The target is a DNA-binding protein from Streptococcus.

Target sequence: MTYIALIGDIIQSKQLTDRSKVQKTLAAYLDDLNKTFAPYIISKLSLTLGDEFQGLFQVDTPIFHLIDLINHHMDIPIRFGVGVGSILTDINPDISIGADGPAYWHAREAIRYIHQKNDYGNTTLALRTGHHNQDDVLNSLLAAGDAIKANWRASQWEIFDTLLDLGIYEEYFDQQRLGKQLSLSSSALSKRLKSSHVKIYLRTRQSALNCLKQIKEETDD

Starting minibinder: VSRSSRFERRRQRLKEEFREQMDQAEESFVRQLKRAFKRLERGGGGGSEDGDKEFAEELVEILIDFLERTEQAQENYEKEEEKVEKEEKQ

In silico complex, binder last:
């Protein structure tokens, strides 16, 4: 059985002025996500050491959407490691602590990859499947998307944040609806969509997700 | 060779051809992206507004090329697989 493990850790957590408030905000939001993503959850998202959290998911989970929702909600930078693989221990659906196996080992490797700055410090998200060539392609897709996102100005962030608020996480969407929400003319919206490359960002995430589904199909045969 | 075995071999050849097209696109993408990030690092980490915009546009071009090549490979595979399925039902 193939799963997705997610590990997140707060960047420079020892330098936070109010760590307790940040931990409480994160814990409360993880509880909300456990409800919203309940159909995909194998073991609930939970804090593991106050500065770190983890969860276990079905392989068809919209995991990059979940990650962007966390980033949207939290006011601090977080590193995310995504691992694909099996679990060797018993699975507790109520808490992910105590679970172990390739899925979590790969998620830890992805975190180490970010720490080593293999993408020249441009990424806070990495993935490991255990297939080295696939990992290179997937992490290149994620890094390119993160680099696009890193260049966004406030008005371009407003587009992406509004898409997340509307529950939109796909390249093709109702632009009239988005424009009304932002109080933008169709021409102003089109210029911001083009200059931000938000549609290309969303395509990188969908392409990475499609690659993960391909790995599952090959494994399940 | 049985009829069923011939269709199985055709499907296998289609999968191999698809994988080869994907490998070529993937290798080109990773190489171009790594070169782009190296140029950014040598240029001082993208500290200027003009340099950041040029880097972002370069990344988009690399991404579009990759996505178009992989979409074409997928479309070719689906089209040929559909032909095999139709012929097998005859």
């Amino acid at each position: 059985m193939t799963y997705i493990a997610l590990i997140g850790d707060i960047i420079q957590s020892k330098q936070l002025t109010d760590r307790s408030k940040v931990q409480k905000t994160l814990a409360a939001y993880l509880d909300d996500l456990n409800k919203t993503f309940a159909p995909y959850i194998i073991s609930k998202l939970s804090l593991t050491l106050g500065d770190e959290f983890q969860g276990l998911f079905q392989v068809d989970t919209p995991i990059f959407h979940l990650i962007d929702l966390i980033n949207h909600h939290m006011d601090i930078p977080i590193r995310f490691g995504v691992g694909v693989g099996s679990i060797l221990t018993d699975i507790n659906p109520d808490i992910s602590i105590g679970a172990d196996g390739p899925a979590y080992w790969h998620a830890r490797e992805a975190i180490r990859y970010i720490h080593q700055k293999n993408d020249y410090g441009n990424t806070t998200l990495a993935l490991r499947t255990g297939h080295h060539n696939q990992d290179d392609v997937l992490n290149s897709l994620l890094a390119a998307g993160d680099a696009i996102k890193a260049n966004w100005r406030a008005s371009q962030w407003e587009i992406f944040d509004t898409l997340l608020d509307l529950g939109i996480y796909e390249e093709y969407f109702d632009q009239q609806r988005l424009g009304k929400q932002l109080s933008l003319s169709s021409s102003a919206l089109s210029k911001r969509l083009k200059s931000s490359h938000v549609k290309i960002y969303l395509r990188t995430r969908q392409s990475a997700l499609n690659c993960l589904k391909q790995i599952k199909e090959e494994t399940d045969d | 060779v049985s009829r069923s075995s011939r269709f199985e071999r055709r499907r296998q050849r289609l999968k191999e051809e698809f994988r080869e097209q994907m490998d070529q696109a993937e290798e080109s993408f990773v190489r171009q992206l790594k070169r782009a990030f190296k140029r950014l690092e040598r240029g001082g980490g993208g500290g200027s507004e003009d340099g950041d915009k040029e880097f972002a546009e370069e990344l988009v071009e690399i991404l579009i090329d990759f996505l178009e090549r992989t979409e074409q490979a997928q479309e070719n595979y689906e089209k040929e697989e559909e032909k095999v399925e139709k012929e097998e039902k005859q």

Every structure and effect described here comes from a computer prediction of the interface, and none has been measured.

The first variant makes the binder substitutions F37K, L67M and E85R. Phe37 on helix 1 rests against target Tyr120, Leu67 on helix 2 meets target Arg203, and Glu85 has no lasting contact. Predicted binding improves, and this becomes the reference. Lys37 still touches Tyr120, while Met67 reaches target Thr204 and Ser207 as well as Arg203. Elsewhere, binder Phe66 gains target Val137 and binder Leu33 loses target Ala144. Methionine's longer reach may help, though its effect is not isolated.

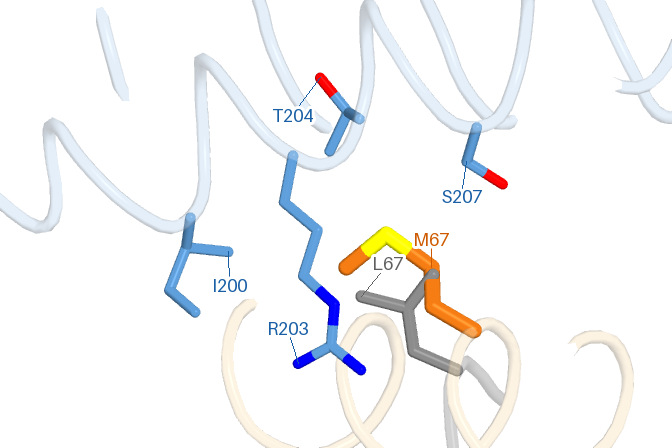
L67M is shown with the old side chain in gray, the new one in orange, and target Ile200, Arg203, Thr204 and Ser207 in blue. Throughout, dashed lines are the polar contacts of just the one model drawn; some don't hold up in repeat predictions, and the text doesn't count them.

Next come V60N, L63R, E68A and Q74M on helix 2. Val60 touches target Ile148 and His197, and Leu63 sits against target Ala144, Ile200 and Thr204. Glu68 and Gln74 only graze target Arg203 and Gln214, respectively. This variant is predicted to bind far worse and has no reliable placement on the target. Putting an amide and a charge on a largely hydrophobic patch is the likely problem.

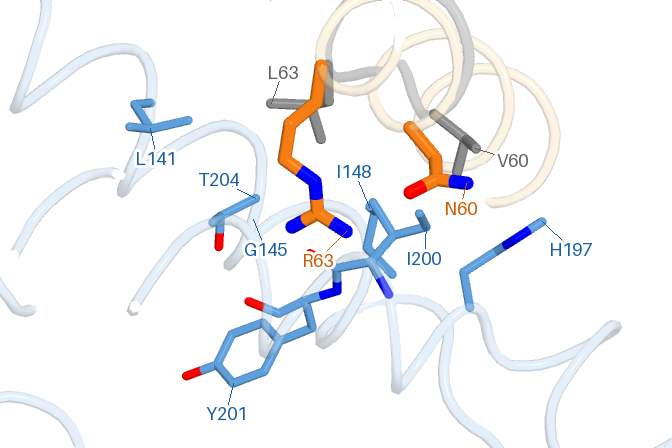
L63R and V60N are overlaid on the reference pose near target Ile148, His197, Ile200 and Thr204.

V60T and E68R revisit the valine beside target Ile148 and His197 and the glutamate near target Arg203. Modelled binding drops sharply, leaving no trustworthy contacts. Threonine is about the size of valine, so its hydroxyl may be unwelcome here, but the new Arg68 could also repel Arg203.

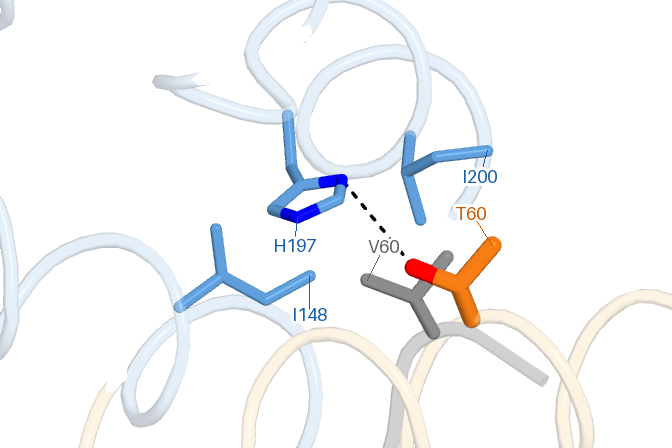
V60T appears beside target Ile148, His197 and Ile200.

On helix 1, E26D shortens a side chain lying on target Val137, and K37L replaces the lysine on target Tyr120. The pair is expected to bind much worse, and its position is uncertain. Aspartate may fall short of Val137 and is a poorer helix former than glutamate, although Leu37 could share the blame.

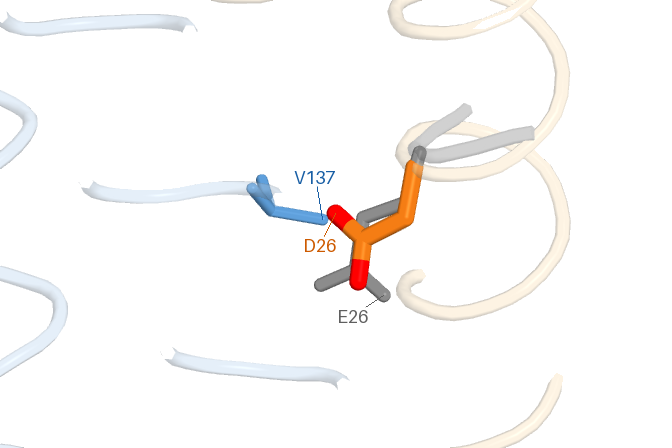
E26D is shown next to target Val137.

K15Y on helix 1 and Y77R on helix 2 change residues with no consistent target contact. The variant is predicted to bind better and takes over as the reference. Tyr15 now lies against target Glu218, and Arg77 hydrogen-bonds to target Gln214. Either or both may help by extending the interface while leaving its center intact.

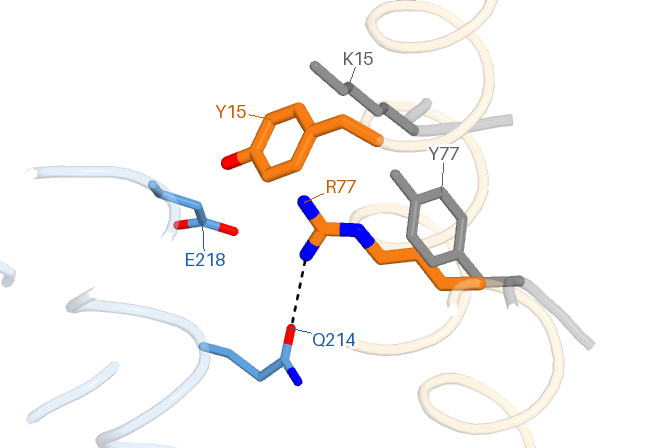
Y77R and K15Y are shown with target Gln214 and Glu218.

Another variant combines E26D, L33I, E57K and F66M. On the target side, Val137 meets binder Glu26, Ser140 meets Leu33, His197 hydrogen-bonds to Glu57, and Val137 and Leu141 support Phe66. Computed binding is far worse, with no dependable arrangement of the complex. Losing the glutamate's hydrogen bond or the aromatic ring could explain it, as could the helix 1 changes.

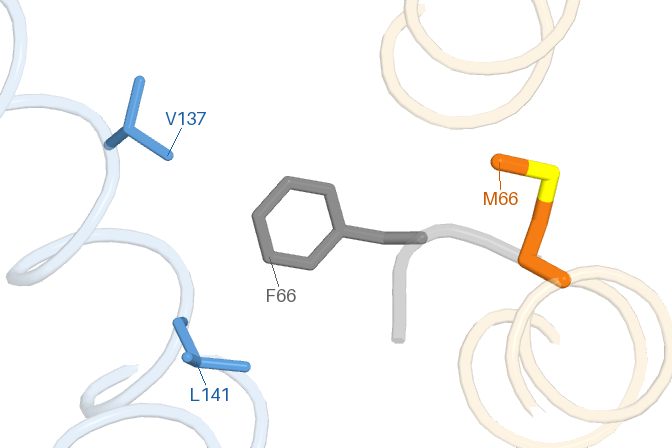
F66M is overlaid on the reference pose beside target Val137 and Leu141.

Y15F, L33K, L59R and E71L alter the binder's contacts with target Glu218, Ser140, Ala144 and Arg203, respectively, the last being a salt bridge. The prediction is for much worse binding, and new contacts cannot be assigned. Two interface leucines become charged while the salt bridge is removed, and either kind of change could be costly.

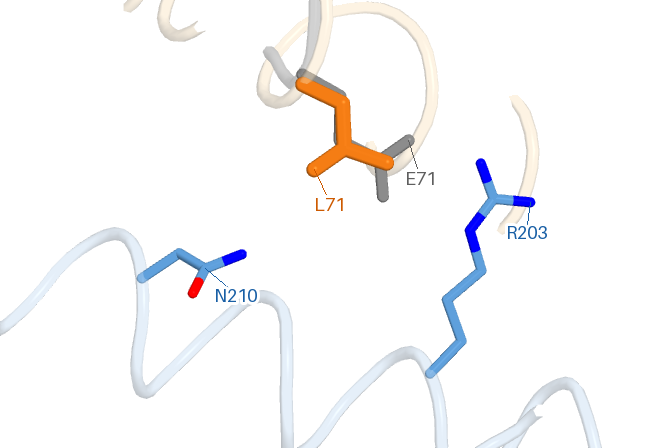
E71L is placed on the reference pose near target Arg203 and Asn210.

K37W enlarges the residue on target Tyr120, while L63S shrinks the one against target Ala144, Ile200 and Thr204. Predicted binding falls steeply, with no clear docking position. Serine probably leaves the hydrophobic patch poorly covered, though the bulky tryptophan may also fit badly.

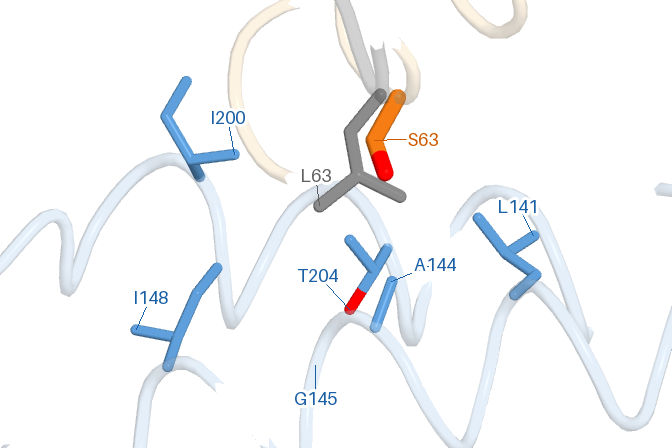
L63S is shown among target residues including Ala144, Ile148, Ile200 and Thr204.

F29W, F55Y, E68D and E71K come together. Phe29 covers target Val137, Ser140 and Leu141, and Phe55 touches target Tyr120. Glu68 brushes target Arg203, with which Glu71 forms its salt bridge. This variant is modelled to bind far worse and cannot be placed with confidence. Tryptophan may crowd the Phe29 site, and Lys71 would put a positive charge next to the target's arginine.

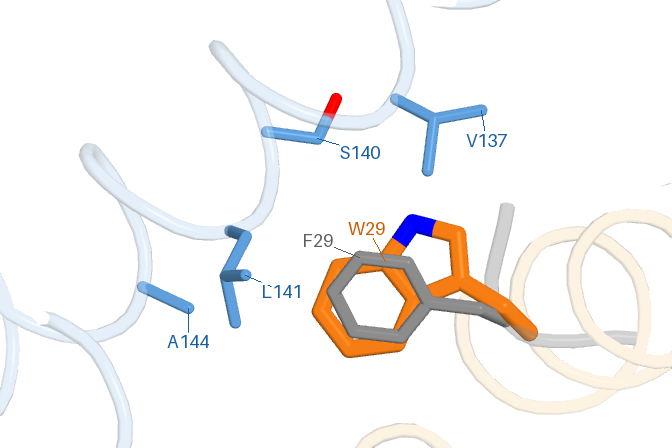
F29W appears with target Val137, Ser140, Leu141 and Ala144.

The next set is E57N, F66M, E68W and T70N. Glu57 hydrogen-bonds to target His197 and Phe66 lies on target Val137 and Leu141, whereas Glu68 and Thr70 only skim target Arg203 and Ser207. Expected binding is much worse, and the geometry is unresolved. Both variants that replace Glu57 and Phe66 fare poorly, which suggests that at least one matters, but other substitutions accompany them each time.

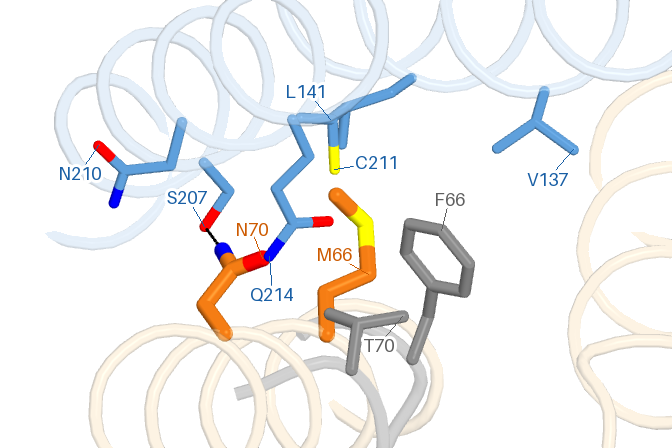
F66M and T70N are shown near target Val137, Leu141, Ser207 and Asn210.

F29M, L33N, F55K and M67R span both helices. Phe29 and Leu33 sit around target Ser140, Phe55 meets target Tyr120, and Met67 runs along target Arg203, Thr204 and Ser207. The variant is predicted to bind far worse, with no credible bound structure. Much of the nonpolar face turns polar or charged, which probably undermines packing, and Arg67 may also repel Arg203.

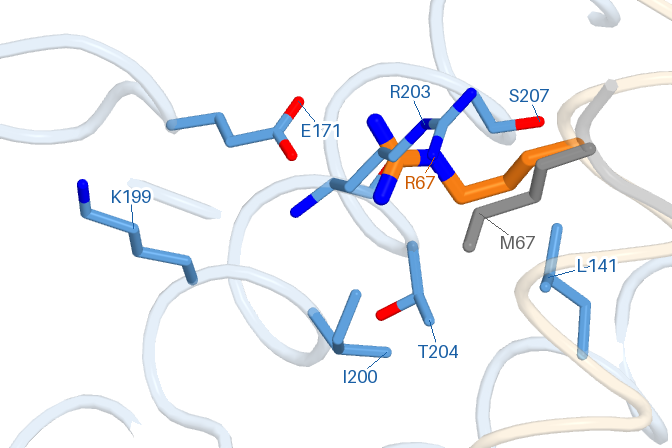
M67R is overlaid on the reference pose near target Ile200, Arg203, Thr204 and Ser207.

Then come K34R, K37F, E41R and A56V. Lys37, which reverts to its starting phenylalanine, touches target Tyr120. Lys34 and Glu41 have no stable partner in the reference, and Ala56 just reaches target Asn151. Computed binding is better, so all four carry forward into the reference.

Arg34 lies against target Tyr120 and forms a salt bridge with target Asp136. Phe37 contacts target Tyr120 and Ala143, Arg41 hydrogen-bonds to the backbone of target Asp119, and Val56 rests on Asn151. Binder Val30 picks up target Asp136 and Val137, and binder Leu33 regains target Ala144. Meanwhile, binder Phe29 and Phe66 lose Val137, and binder Phe18 loses target Gln214. Fuller engagement of the target's Tyr120 loop plausibly outweighs those losses, but no single substitution can take the credit.

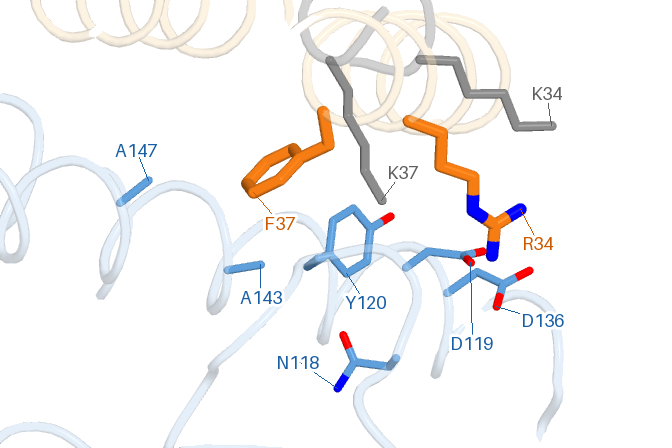
K37F and K34R are shown with target residues including Asp119, Tyr120, Asp136 and Ala143.

L33P, L63F and E68M follow. Leu33 now touches target Tyr120, Ser140 and Ala144, Leu63 meets target Ala144, Ile200 and Thr204, and Glu68 remains at the fringe of target Arg203. Predicted binding is far worse, and no reliable contacts emerge. Proline likely disrupts helix 1, and phenylalanine may be the wrong shape for the Leu63 site.

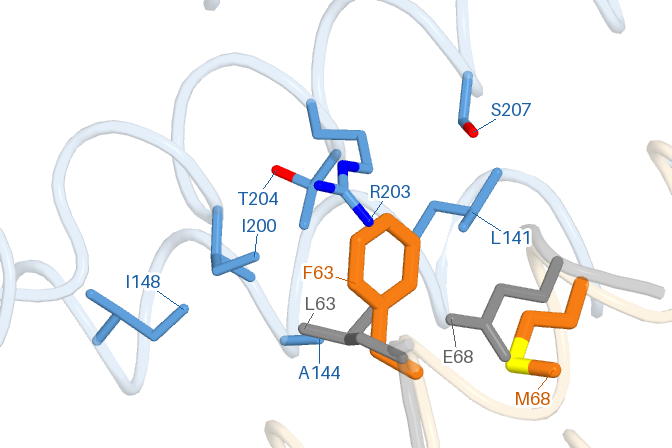
L63F and E68M appear near target Ala144, Ile200, Arg203 and Thr204.

Another combination is F29Y, R41G, M67A and R77K. Phe29 sits on target Ser140 and Leu141, Arg41 bonds to the target's Asp119 backbone, Met67 contacts target Arg203 and Ser207, and Arg77 now only grazes target Glu217. The variant is expected to bind much worse and lacks a well-defined placement. Glycine and alanine cannot reproduce the long side chains' contacts, and tyrosine may bury a hydroxyl without a partner.

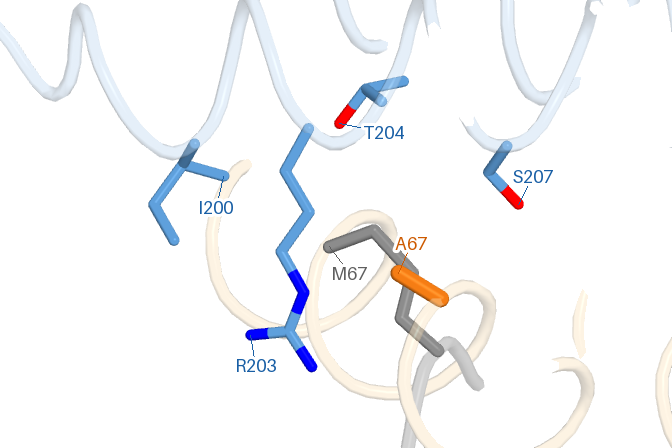
M67A is laid onto the reference pose beside target Ile200, Arg203, Thr204 and Ser207.

F29T replaces the ring on target Ser140 and Leu141, and K53Y removes a positive charge close to target Arg153. Modelled binding is far worse, with no convincing bound orientation. Any relief of charge repulsion seems to be outweighed, most likely because threonine cannot supply phenylalanine's packing.

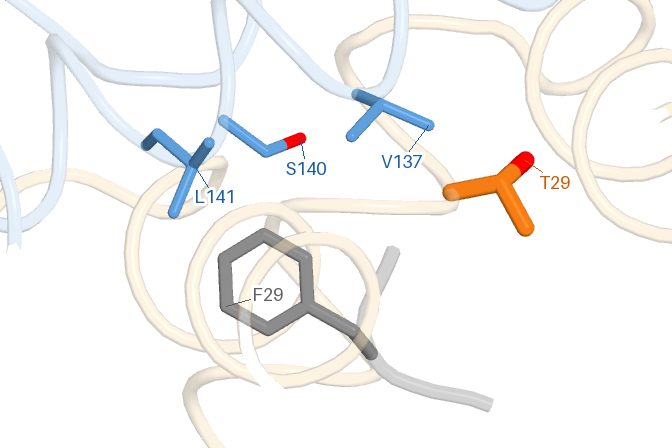
F29T is overlaid on the reference pose with target Val137, Ser140 and Leu141.

The best design is the reference reached with K34R, K37F, E41R and A56V. It is predicted to bind far better than the start, with a confidently modelled interface. Its net substitutions are K15Y, K34R, E41R, A56V, L67M, Y77R and E85R.

Final sequence: VSRSSRFERRRQRLYEEFREQMDQAEESFVRQLRRAFKRLRRGGGGGSEDGDKEFVEELVEILIDFMERTEQAQENREKEEEKVRKEEKQ

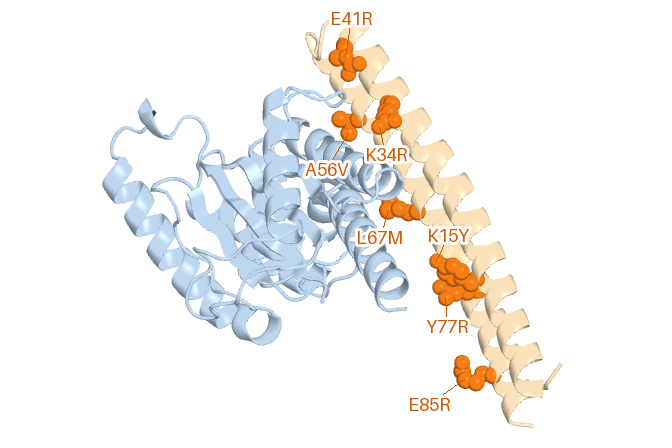
The whole final complex shows the target in pale blue and the binder in pale orange, with side chains that differ from the start as orange spheres.

For this target, the predictions favor a nonpolar center built from both binder helices. On helix 1, Phe29, Val30, Leu33 and Phe37 cover target Tyr120 and the helix face from Asp136 to Ala144. On helix 2, Val60, Leu63 and Ile64 gather around target Ile200, Phe66 covers target Leu141, and Met67 lies along target Arg203 and Ser207.

Around that center, they favor long, complementary polar side chains. Binder Arg34 and Arg41 engage target Asp136 and the Asp119 backbone, and binder Tyr15 and Arg19 engage target Glu218. Binder Glu49, Glu57 and Glu71 pair with target Arg153, His197 and Arg203, respectively.

The predictions argue against polar or charged residues in the center, reshaping Phe29 or Leu63, proline within a helix, and removing the paired glutamates. Binder Glu26 and Glu68 are also safest left alone, since every variant changing them fares poorly. All substitutions come in groups, so the overall pattern is better supported than any rule about a single position.